The target is a NifU family protein from Spirochaetales.

Target sequence: MADNIEKSVIDAINAIRPALQNDGGDIEFINYDAESKNAHVKLVGACAGCPMSQLTLTNGVQRYIRETVDPEITVINDNQI

Starting binder sequence: SSSSKEEEKLKKIREEMIRIFTEVLKEIEESDDDDEEVKKALKKAIKELKKNPKKAEAVGIKAFFALSSYSDEYAEKILKLAKEAAKLQ

Predicted complex (target, then binder):
Amino acid sequence: MADNIEKSVIDAINAIRPALQNDGGDIEFINYDAESKNAHVKLVGACAGCPMSQLTLTNGVQRYIRETVDPEITVINDNQI
Amino acid sequence: SSSSKEEEKLKKIREEMIRIFTEVLKEIEESDDDDEEVKKALKKAIKELKKNPKKAEAVGIKAFFALSSYSDEYAEKILKLAKEAAKLQ
């Protein structure tokens, strides 16, 4: 369970990266905890000219992962801890 | 040729994305809602699609994030189009 899901989360994060890099930001995969179903990421860079807040971006990444990998996954932005 | 067919499909995907973005922008302008974050994101998305035709997937994913806070239906439509664009590249 954890092996395939972690790989799928990493693949989803990699698909998202160009969308953020386009605005001068990025996203880093940190860790996937299979027991909690928490995916830890780090939103990187100041998105100069980016219209979306860190909260909107985090919620968007979560929805993308829930729709493409597993609907029970929660995304945690480690910058906001 | 087959290359020309795939480029025509990508063009139609980009045009449909722009149509949807324009429709949402009109809805926001006709309402009293202050959806400035969504408006800015969609205006930027239209500009990027016209400037960089090969970025349809990336632009679509970015617009999906913004539309998720506005309308589940529009967000789902854009995610589908972004995934279709990815298959043609």
């Amino acid at each position: 369970m954890a092996d395939n899901i972690e790989k799928s989360v990493i693949d989803a994060i990699n698909a998202i990266r160009p969308a953020l890099q386009n605005d001068g930001g990025d996203i880093e995969f940190i860790n996937y905890d299979a027991e909690s179903k928490n995916a830890h990421v780090k939103l990187v860079g100041a998105c100069a000219g980016c219209p979306m807040s860190q909260l909107t971006l985090t919620n968007g990444v979560q929805r993308y992962i829930r729709e493409t990998v597993d609907p029970e996954i929660t995304v945690i932005n480690d910058n906001q801890i | 040729s087959s290359s020309s067919k795939e480029e025509e499909k990508l063009k139609k995907i980009r045009e449909e994305m722009i149509r949807i973005f324009t429709e949402v922008l009109k809805e926001i302008e006709e309402s009293d809602d202050d959806d400035e974050e969504v408006k800015k994101a969609l205006k930027k998305a239209i500009k990027e699609l016209k400037k960089n035709p090969k970025k349809a997937e990336a632009v679509g994913i970015k617009a999906f994030f913004a539309l998720s806070s506005y309308s589940d239906e529009y967000a789902e439509k854009i995610l589908k189009l972004a995934k279709e664009a990815a298959k043609l590249q």

Every structure and effect described here comes from computational prediction, not measurement.

What happens when the binder's Glu48, which has no steady contact, goes to Leu, and its Phe64, which lies against the target's Arg63 and Tyr64, goes to Ile? The pair is predicted to weaken binding greatly. No reliable complex emerges, so contacts cannot explain the loss, though Ile may be a poor substitute for a flat ring.

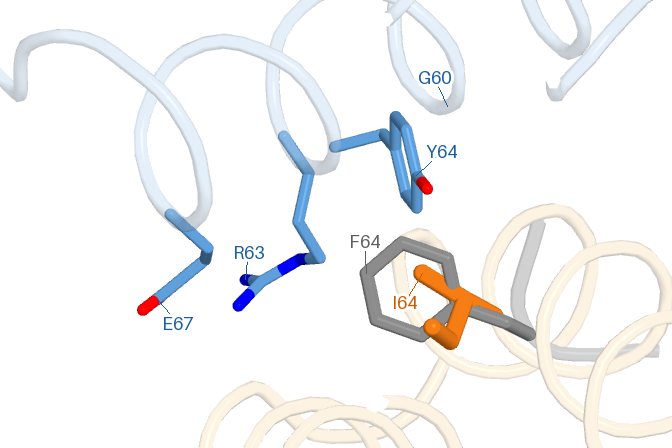
Binder Phe64 to Ile beside target Arg63 and Tyr64, with the old side chain gray, the new one orange and target residues blue. Dashes in these pictures mark polar contacts in a single prediction; the discussion ignores those that don't recur across predictions.

How does the starting design take Glu48 to Val, Ala58 to Ile, Ile61 to Val and Ala75 to Ile? Ala58 touches the target's Ala19, Ile61 its Ala19 and Tyr64, and Ala75 grazes its Arg63. This variant is a far poorer predicted binder. Its placement is uncertain, and no single mutation can be blamed.

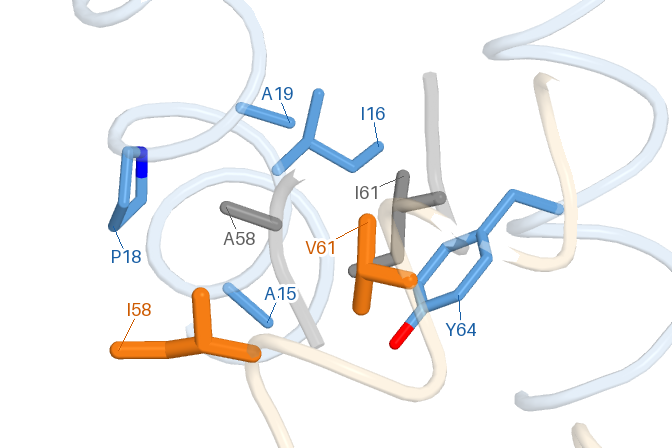
Ile61 to Val and Ala58 to Ile near target Pro18, Ala19 and Tyr64.

What about Lys44 to Arg, Lys62 to Phe, Phe65 to Tyr and Ser68 to Asp? Both lysines form salt bridges to the target's Asp23, and Lys62 also touches its Ala19 and Met52. Phe65 nestles among target Ile16, Met52, Leu57, Gly60 and Val61, while Ser68 brushes target Arg63. The set is predicted to be strongly deleterious, with no dependable binding mode. Removing a charge partner and putting a hydroxyl in a nonpolar pocket could both contribute.

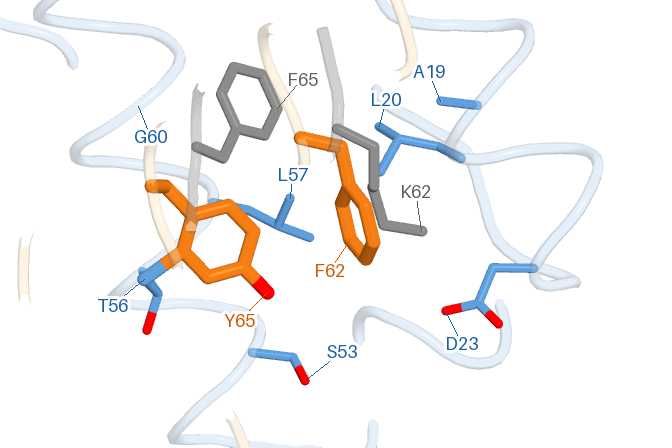
Phe65 to Tyr and Lys62 to Phe with target Ala19, Asp23, Leu57 and Gly60.

What follows from Phe65 to Leu in that pocket, along with Ala66 to Arg, where Ala66 skims the target's Met52? Predicted binding weakens sharply. Leu65 no longer reaches target Ile16 or Met52, and Arg66 finds no steady partner. The binder's Glu37 also loses its hydrogen bonds to target Ser53 and Thr56. Leu may be too small to fill the pocket.

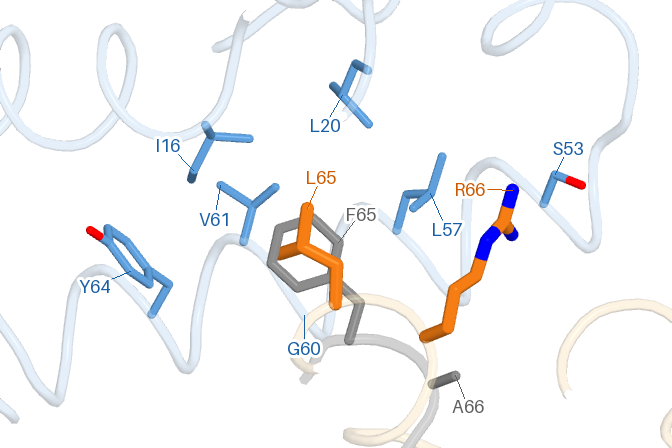
Phe65 to Leu and Ala66 to Arg with target Ile16, Leu57, Gly60 and Val61.

How do Ala58 to Val, over the target's Ala19, and Ser68 to Gly, at the edge of its Arg63, fare? They are predicted to strengthen binding, and the variant becomes the current lead. Val58 covers target Pro18, Ala19 and Asn22, while the Gly68 backbone hydrogen-bonds to target Arg63. Wider packing and a closer backbone approach are both plausible reasons.

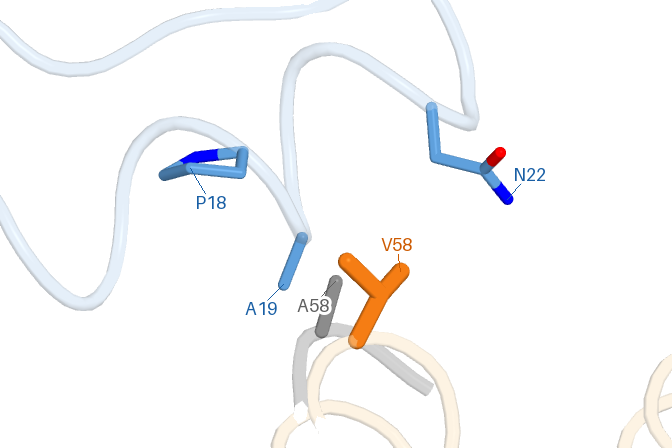
Ala58 to Val beside target Pro18, Ala19 and Asn22.

What do Ser69 to Glu and Ala82 to Thr do, at positions with no steady target contact? The result is a better predicted binder and takes over as the current lead. Glu69 rests on the target's Thr56 and forms a salt bridge with its Arg63, which gives up its pairing with the binder's Asp72. Thr82 touches nothing steadily, making the new acid the likelier contributor.

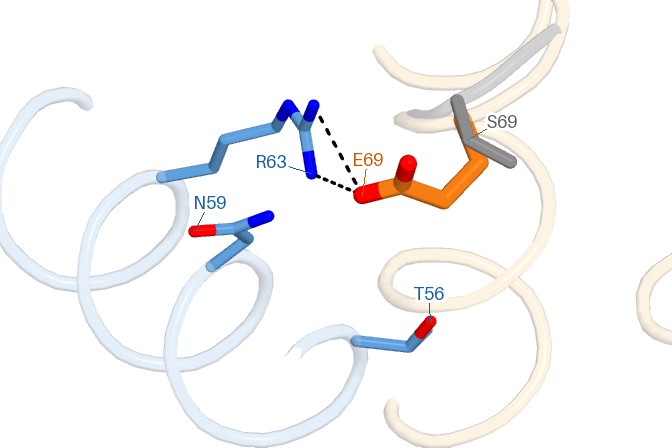
Ser69 to Glu with target Thr56, Asn59 and Arg63.

What if Val58, on the target's Pro18, Ala19 and Asn22, goes to Ile while Phe65 goes to Leu in the pocket? The combination is predicted to be highly deleterious. Ile58 keeps only target Ala19, Leu65 misses target Ile16 and Leu57, and the binder's Glu69 loses its salt bridge. The smaller pocket residue again falls under suspicion.

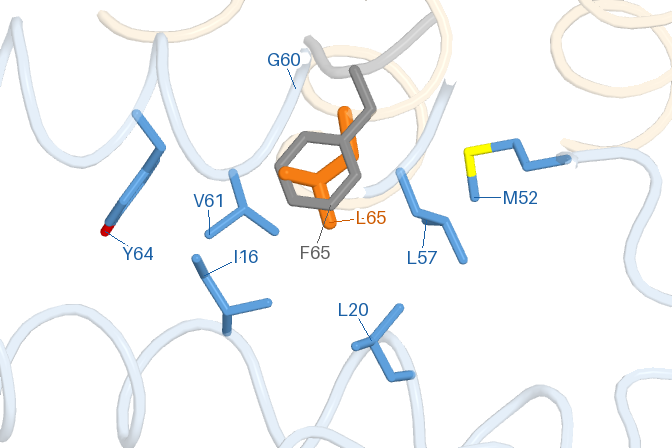
Phe65 to Leu among target Ile16, Met52, Leu57, Gly60 and Val61.

How does the current lead respond to Lys55 to Ser and Ala66 to Leu? Lys55 hydrogen-bonds to the target's Asn22, and Ala66 just reaches its Met52. Binding is predicted to weaken greatly. Ser55 makes no steady contact, Leu66 adds no real packing, and the binder's Glu37 loses its hydrogen bonds. Bulk at position 66 may disturb the neighboring interface.

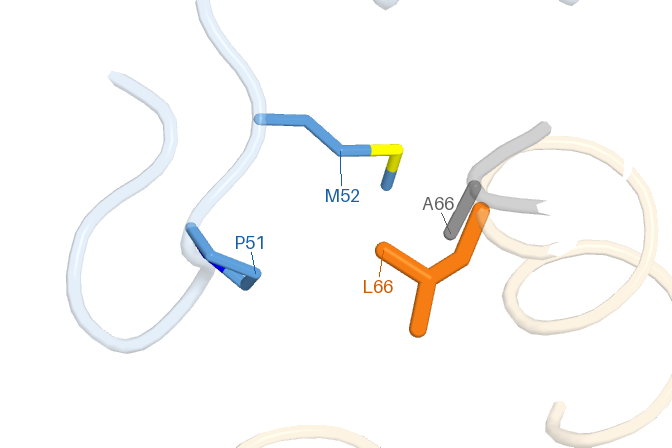
Ala66 to Leu near target Pro51 and Met52.

What comes of Lys44 to Arg and Gly68 to Asn? Lys44 pairs with the target's Asp23 and hydrogen-bonds to its Gly49 backbone, while Gly68 bonds to its Arg63. This is a much poorer predicted binder. Arg44 keeps the salt bridge but not the backbone bond, and Asn68 still bonds to target Arg63, yet the binder's Glu37 loses its hydrogen bonds. The larger side chains may shift how the binder sits.

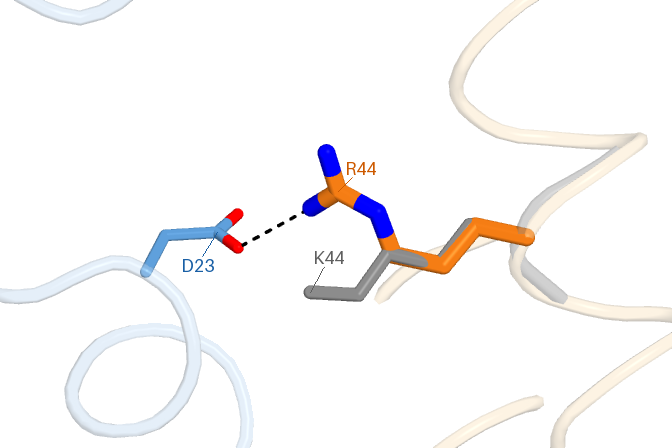
Lys44 to Arg beside target Asp23, with the old binder laid onto the new pose.

What is the effect of Glu7 to Leu, Lys50 to Glu, Lys55 to Met and Glu76 to Arg? Glu7 and Lys50 have no steady contacts, Lys55 bonds to the target's Asn22, and Glu76 sits near its like-charged Glu67. The set is predicted to be beneficial and becomes the current lead. Arg76 lies against target Glu67 in a salt bridge, so relief of repulsion is a plausible cause, though it is not tested alone. Leu7 and Glu50 remain out of contact, and Met55 only brushes target Asn22.

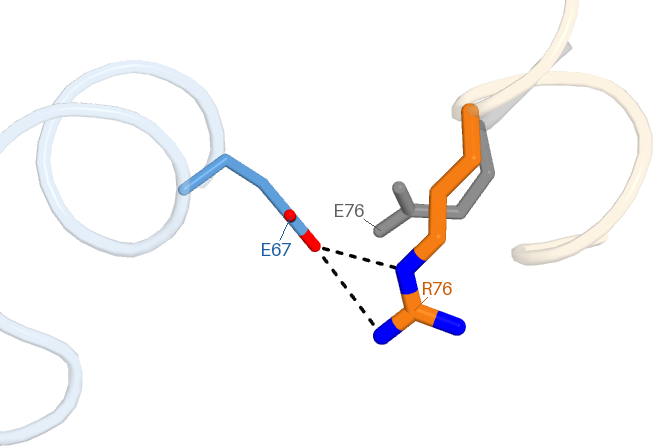
Glu76 to Arg beside target Glu67.

How about Val58 to Ala, Phe64 to Trp, Gly68 to Thr and Arg76 to Lys? Val58 covers the target's Pro18, Ala19 and Asn22, Phe64 meets its Arg63 and Tyr64, Gly68 bonds to its Arg63, and Arg76 pairs with its Glu67. Predicted binding falls steeply, and no convincing complex forms. Lost packing at 58 or crowding at 64 and 68 might be responsible.

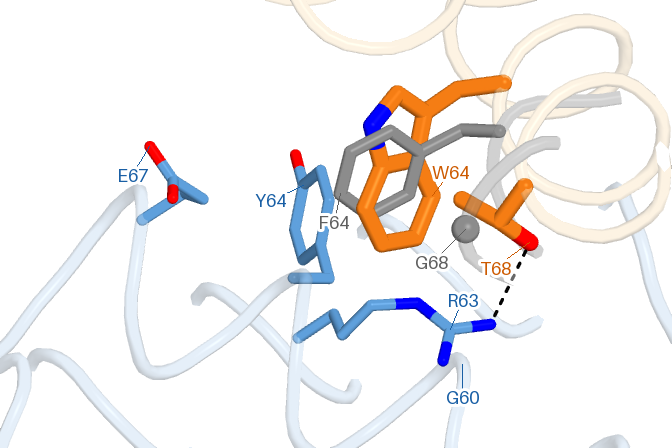
Phe64 to Trp and Gly68 to Thr with target Gly60, Arg63, Tyr64 and Glu67.

What happens with Glu37 to Asp and, in the pocket, Phe65 to Tyr? Glu37 touches the target's Met52 and hydrogen-bonds to its Ser53 and Thr56. These mutations are predicted to be severely deleterious. Asp37 has no steady contact, and Tyr65 retains only target Leu57 and Gly60. Asp is probably too short, and the Tyr hydroxyl may be unwelcome in so nonpolar a site.

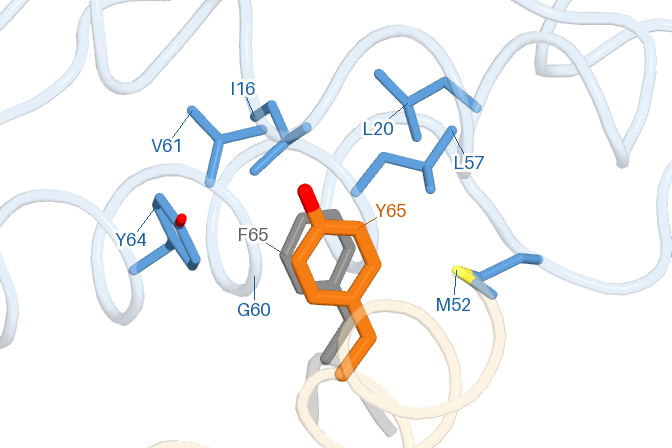
Phe65 to Tyr among target Ile16, Met52, Leu57, Gly60 and Val61.

What do Ala41 to Lys and Ile61 to Leu bring? Ala41 grazes the target's Pro51, and Ile61 sits on its Ile16 and Ala19. They are predicted to weaken binding. Lys41 finds no partner, Leu61 trades target Ile16 for Tyr64, and the binder's Glu37 loses its hydrogen bonds. Either the long Lys or the different branching of Leu could unsettle the fit.

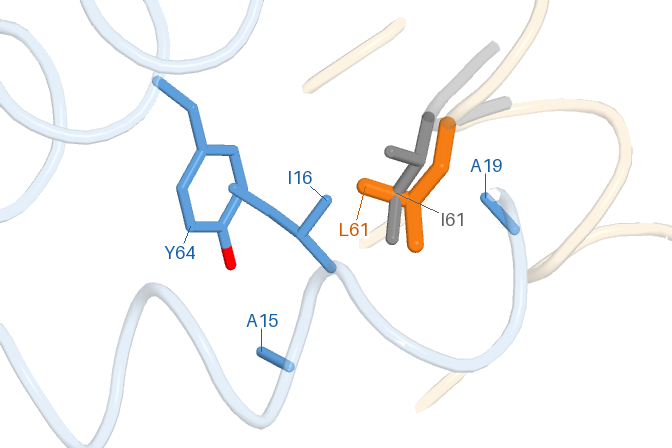
Ile61 to Leu with target Ala15, Ile16, Ala19 and Tyr64.

Where do Glu37 to Tyr, Phe64 to Tyr, Arg76 to His and Lys83 to Thr lead? Glu37 holds the target's Met52, Ser53 and Thr56, Phe64 meets its Arg63 and Tyr64, Arg76 pairs with its Glu67, and Lys83 skims its Thr68. The variant is a poorer predicted binder. The binder's new Tyr64 and His76 both hydrogen-bond to target Glu67, but Tyr37 and Thr83 make no steady contact, and Glu69 loses its salt bridge. The gains apparently fail to offset the losses.

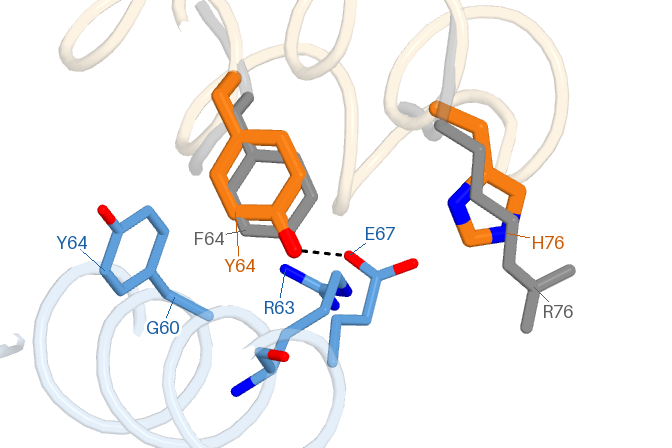
Phe64 to Tyr and Arg76 to His with target Arg63, Tyr64 and Glu67.

What of Val58 to Ile and Ile61 to Val, where Val58 covers the target's Pro18, Ala19 and Asn22, and Ile61 its Ile16 and Ala19? The pair is predicted to be neutral, and the current lead stays. Both new residues keep the same partners, so this patch seems to accept either branched side chain. That also points to Leu65 as the main problem when it accompanied Ile58.

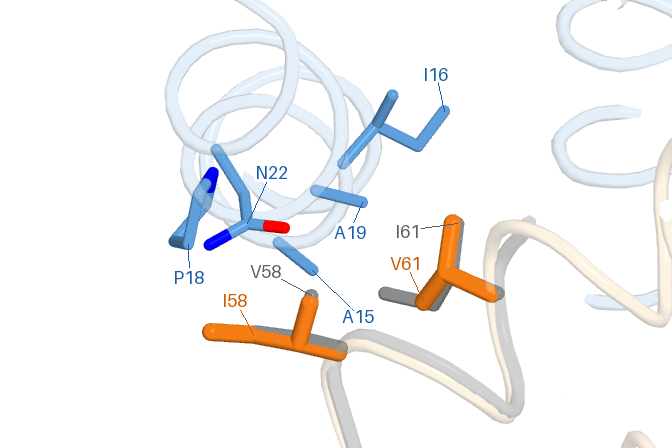
Val58 to Ile and Ile61 to Val with target Ile16, Pro18, Ala19 and Asn22.

How do Lys44 to Leu and Arg76 to Ala turn out, given that the old residues form salt bridges with the target's Asp23 and Glu67, respectively? Predicted binding is essentially unchanged, and the current lead is kept. Leu44 settles against target Pro51, while Ala76 has no steady contact. The new packing may compensate, or these bridges may matter little. Any earlier benefit at position 76 could have come from simply removing the acid.

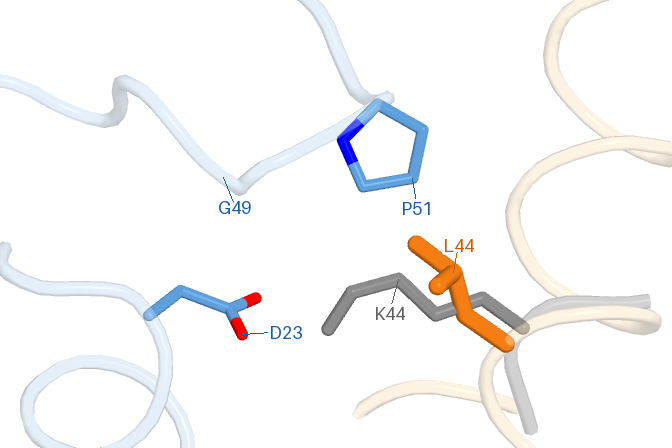
Lys44 to Leu with target Asp23, Gly49 and Pro51.

What results from Phe64 to Trp, against the target's Arg63 and Tyr64, with Ala66 to Phe, next to its Met52? Binding is predicted to weaken greatly. Trp64 spreads onto target Gly60 and Glu67 and adds hydrogen bonds, but Phe66 has no steady contact and the binder's Glu37 loses its hold. Every enlargement of Ala66 comes with that loss, suggesting the position needs to stay small, though none is tested alone.

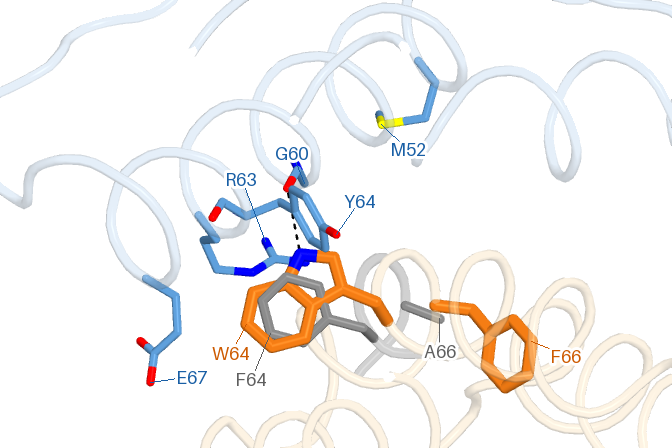
Phe64 to Trp and Ala66 to Phe with target Met52, Gly60, Arg63, Tyr64 and Glu67.

The best design overall carries Glu7 to Leu, Lys50 to Glu, Lys55 to Met, Ala58 to Val, Ser68 to Gly, Ser69 to Glu, Glu76 to Arg and Ala82 to Thr. It is a far better predicted binder than the starting design, with a confidently modelled interface.

Its sequence: SSSSKELEKLKKIREEMIRIFTEVLKEIEESDDDDEEVKKALKKAIKELEKNPKMAEVVGIKAFFALGEYSDEYARKILKLTKEAAKLQ

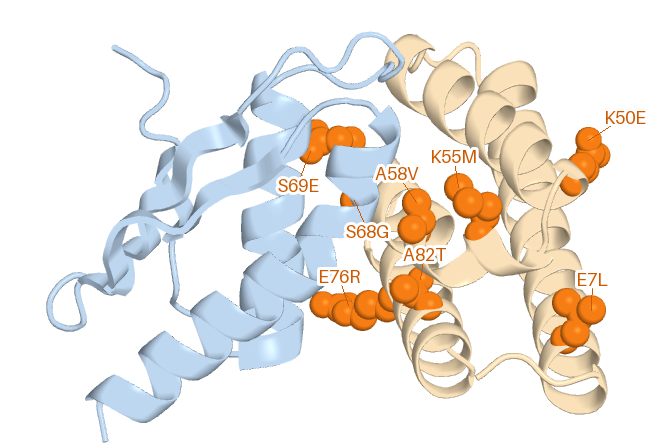
The whole final complex, with the target pale blue, the binder pale orange and side chains that differ from the start as orange spheres.

What, then, does this target want from a binder? The predictions favor a nonpolar center on the binder's third helix. Phe65 fills the pocket of target Ile16, Met52, Leu57, Gly60 and Val61, Phe64 lies against target Arg63 and Tyr64, and Val or Ile at 58 and 61 covers the patch around target Ala19. From the fourth helix, Leu79 adds packing on target Tyr64 and Glu67.

Around that center, the predictions favor Glu37 reaching target Ser53 and Thr56, Lys62 pairing with target Asp23, and Gly68 and Glu69 engaging target Arg63. Positions 44 and 76 appear more forgiving, although an acid facing target Glu67 is probably best avoided. They disfavor variants that replace Phe64 or Phe65, enlarge Ala66 or Gly68, or cost Glu37 its hydrogen bonds, with the caution that each of these changes comes alongside others.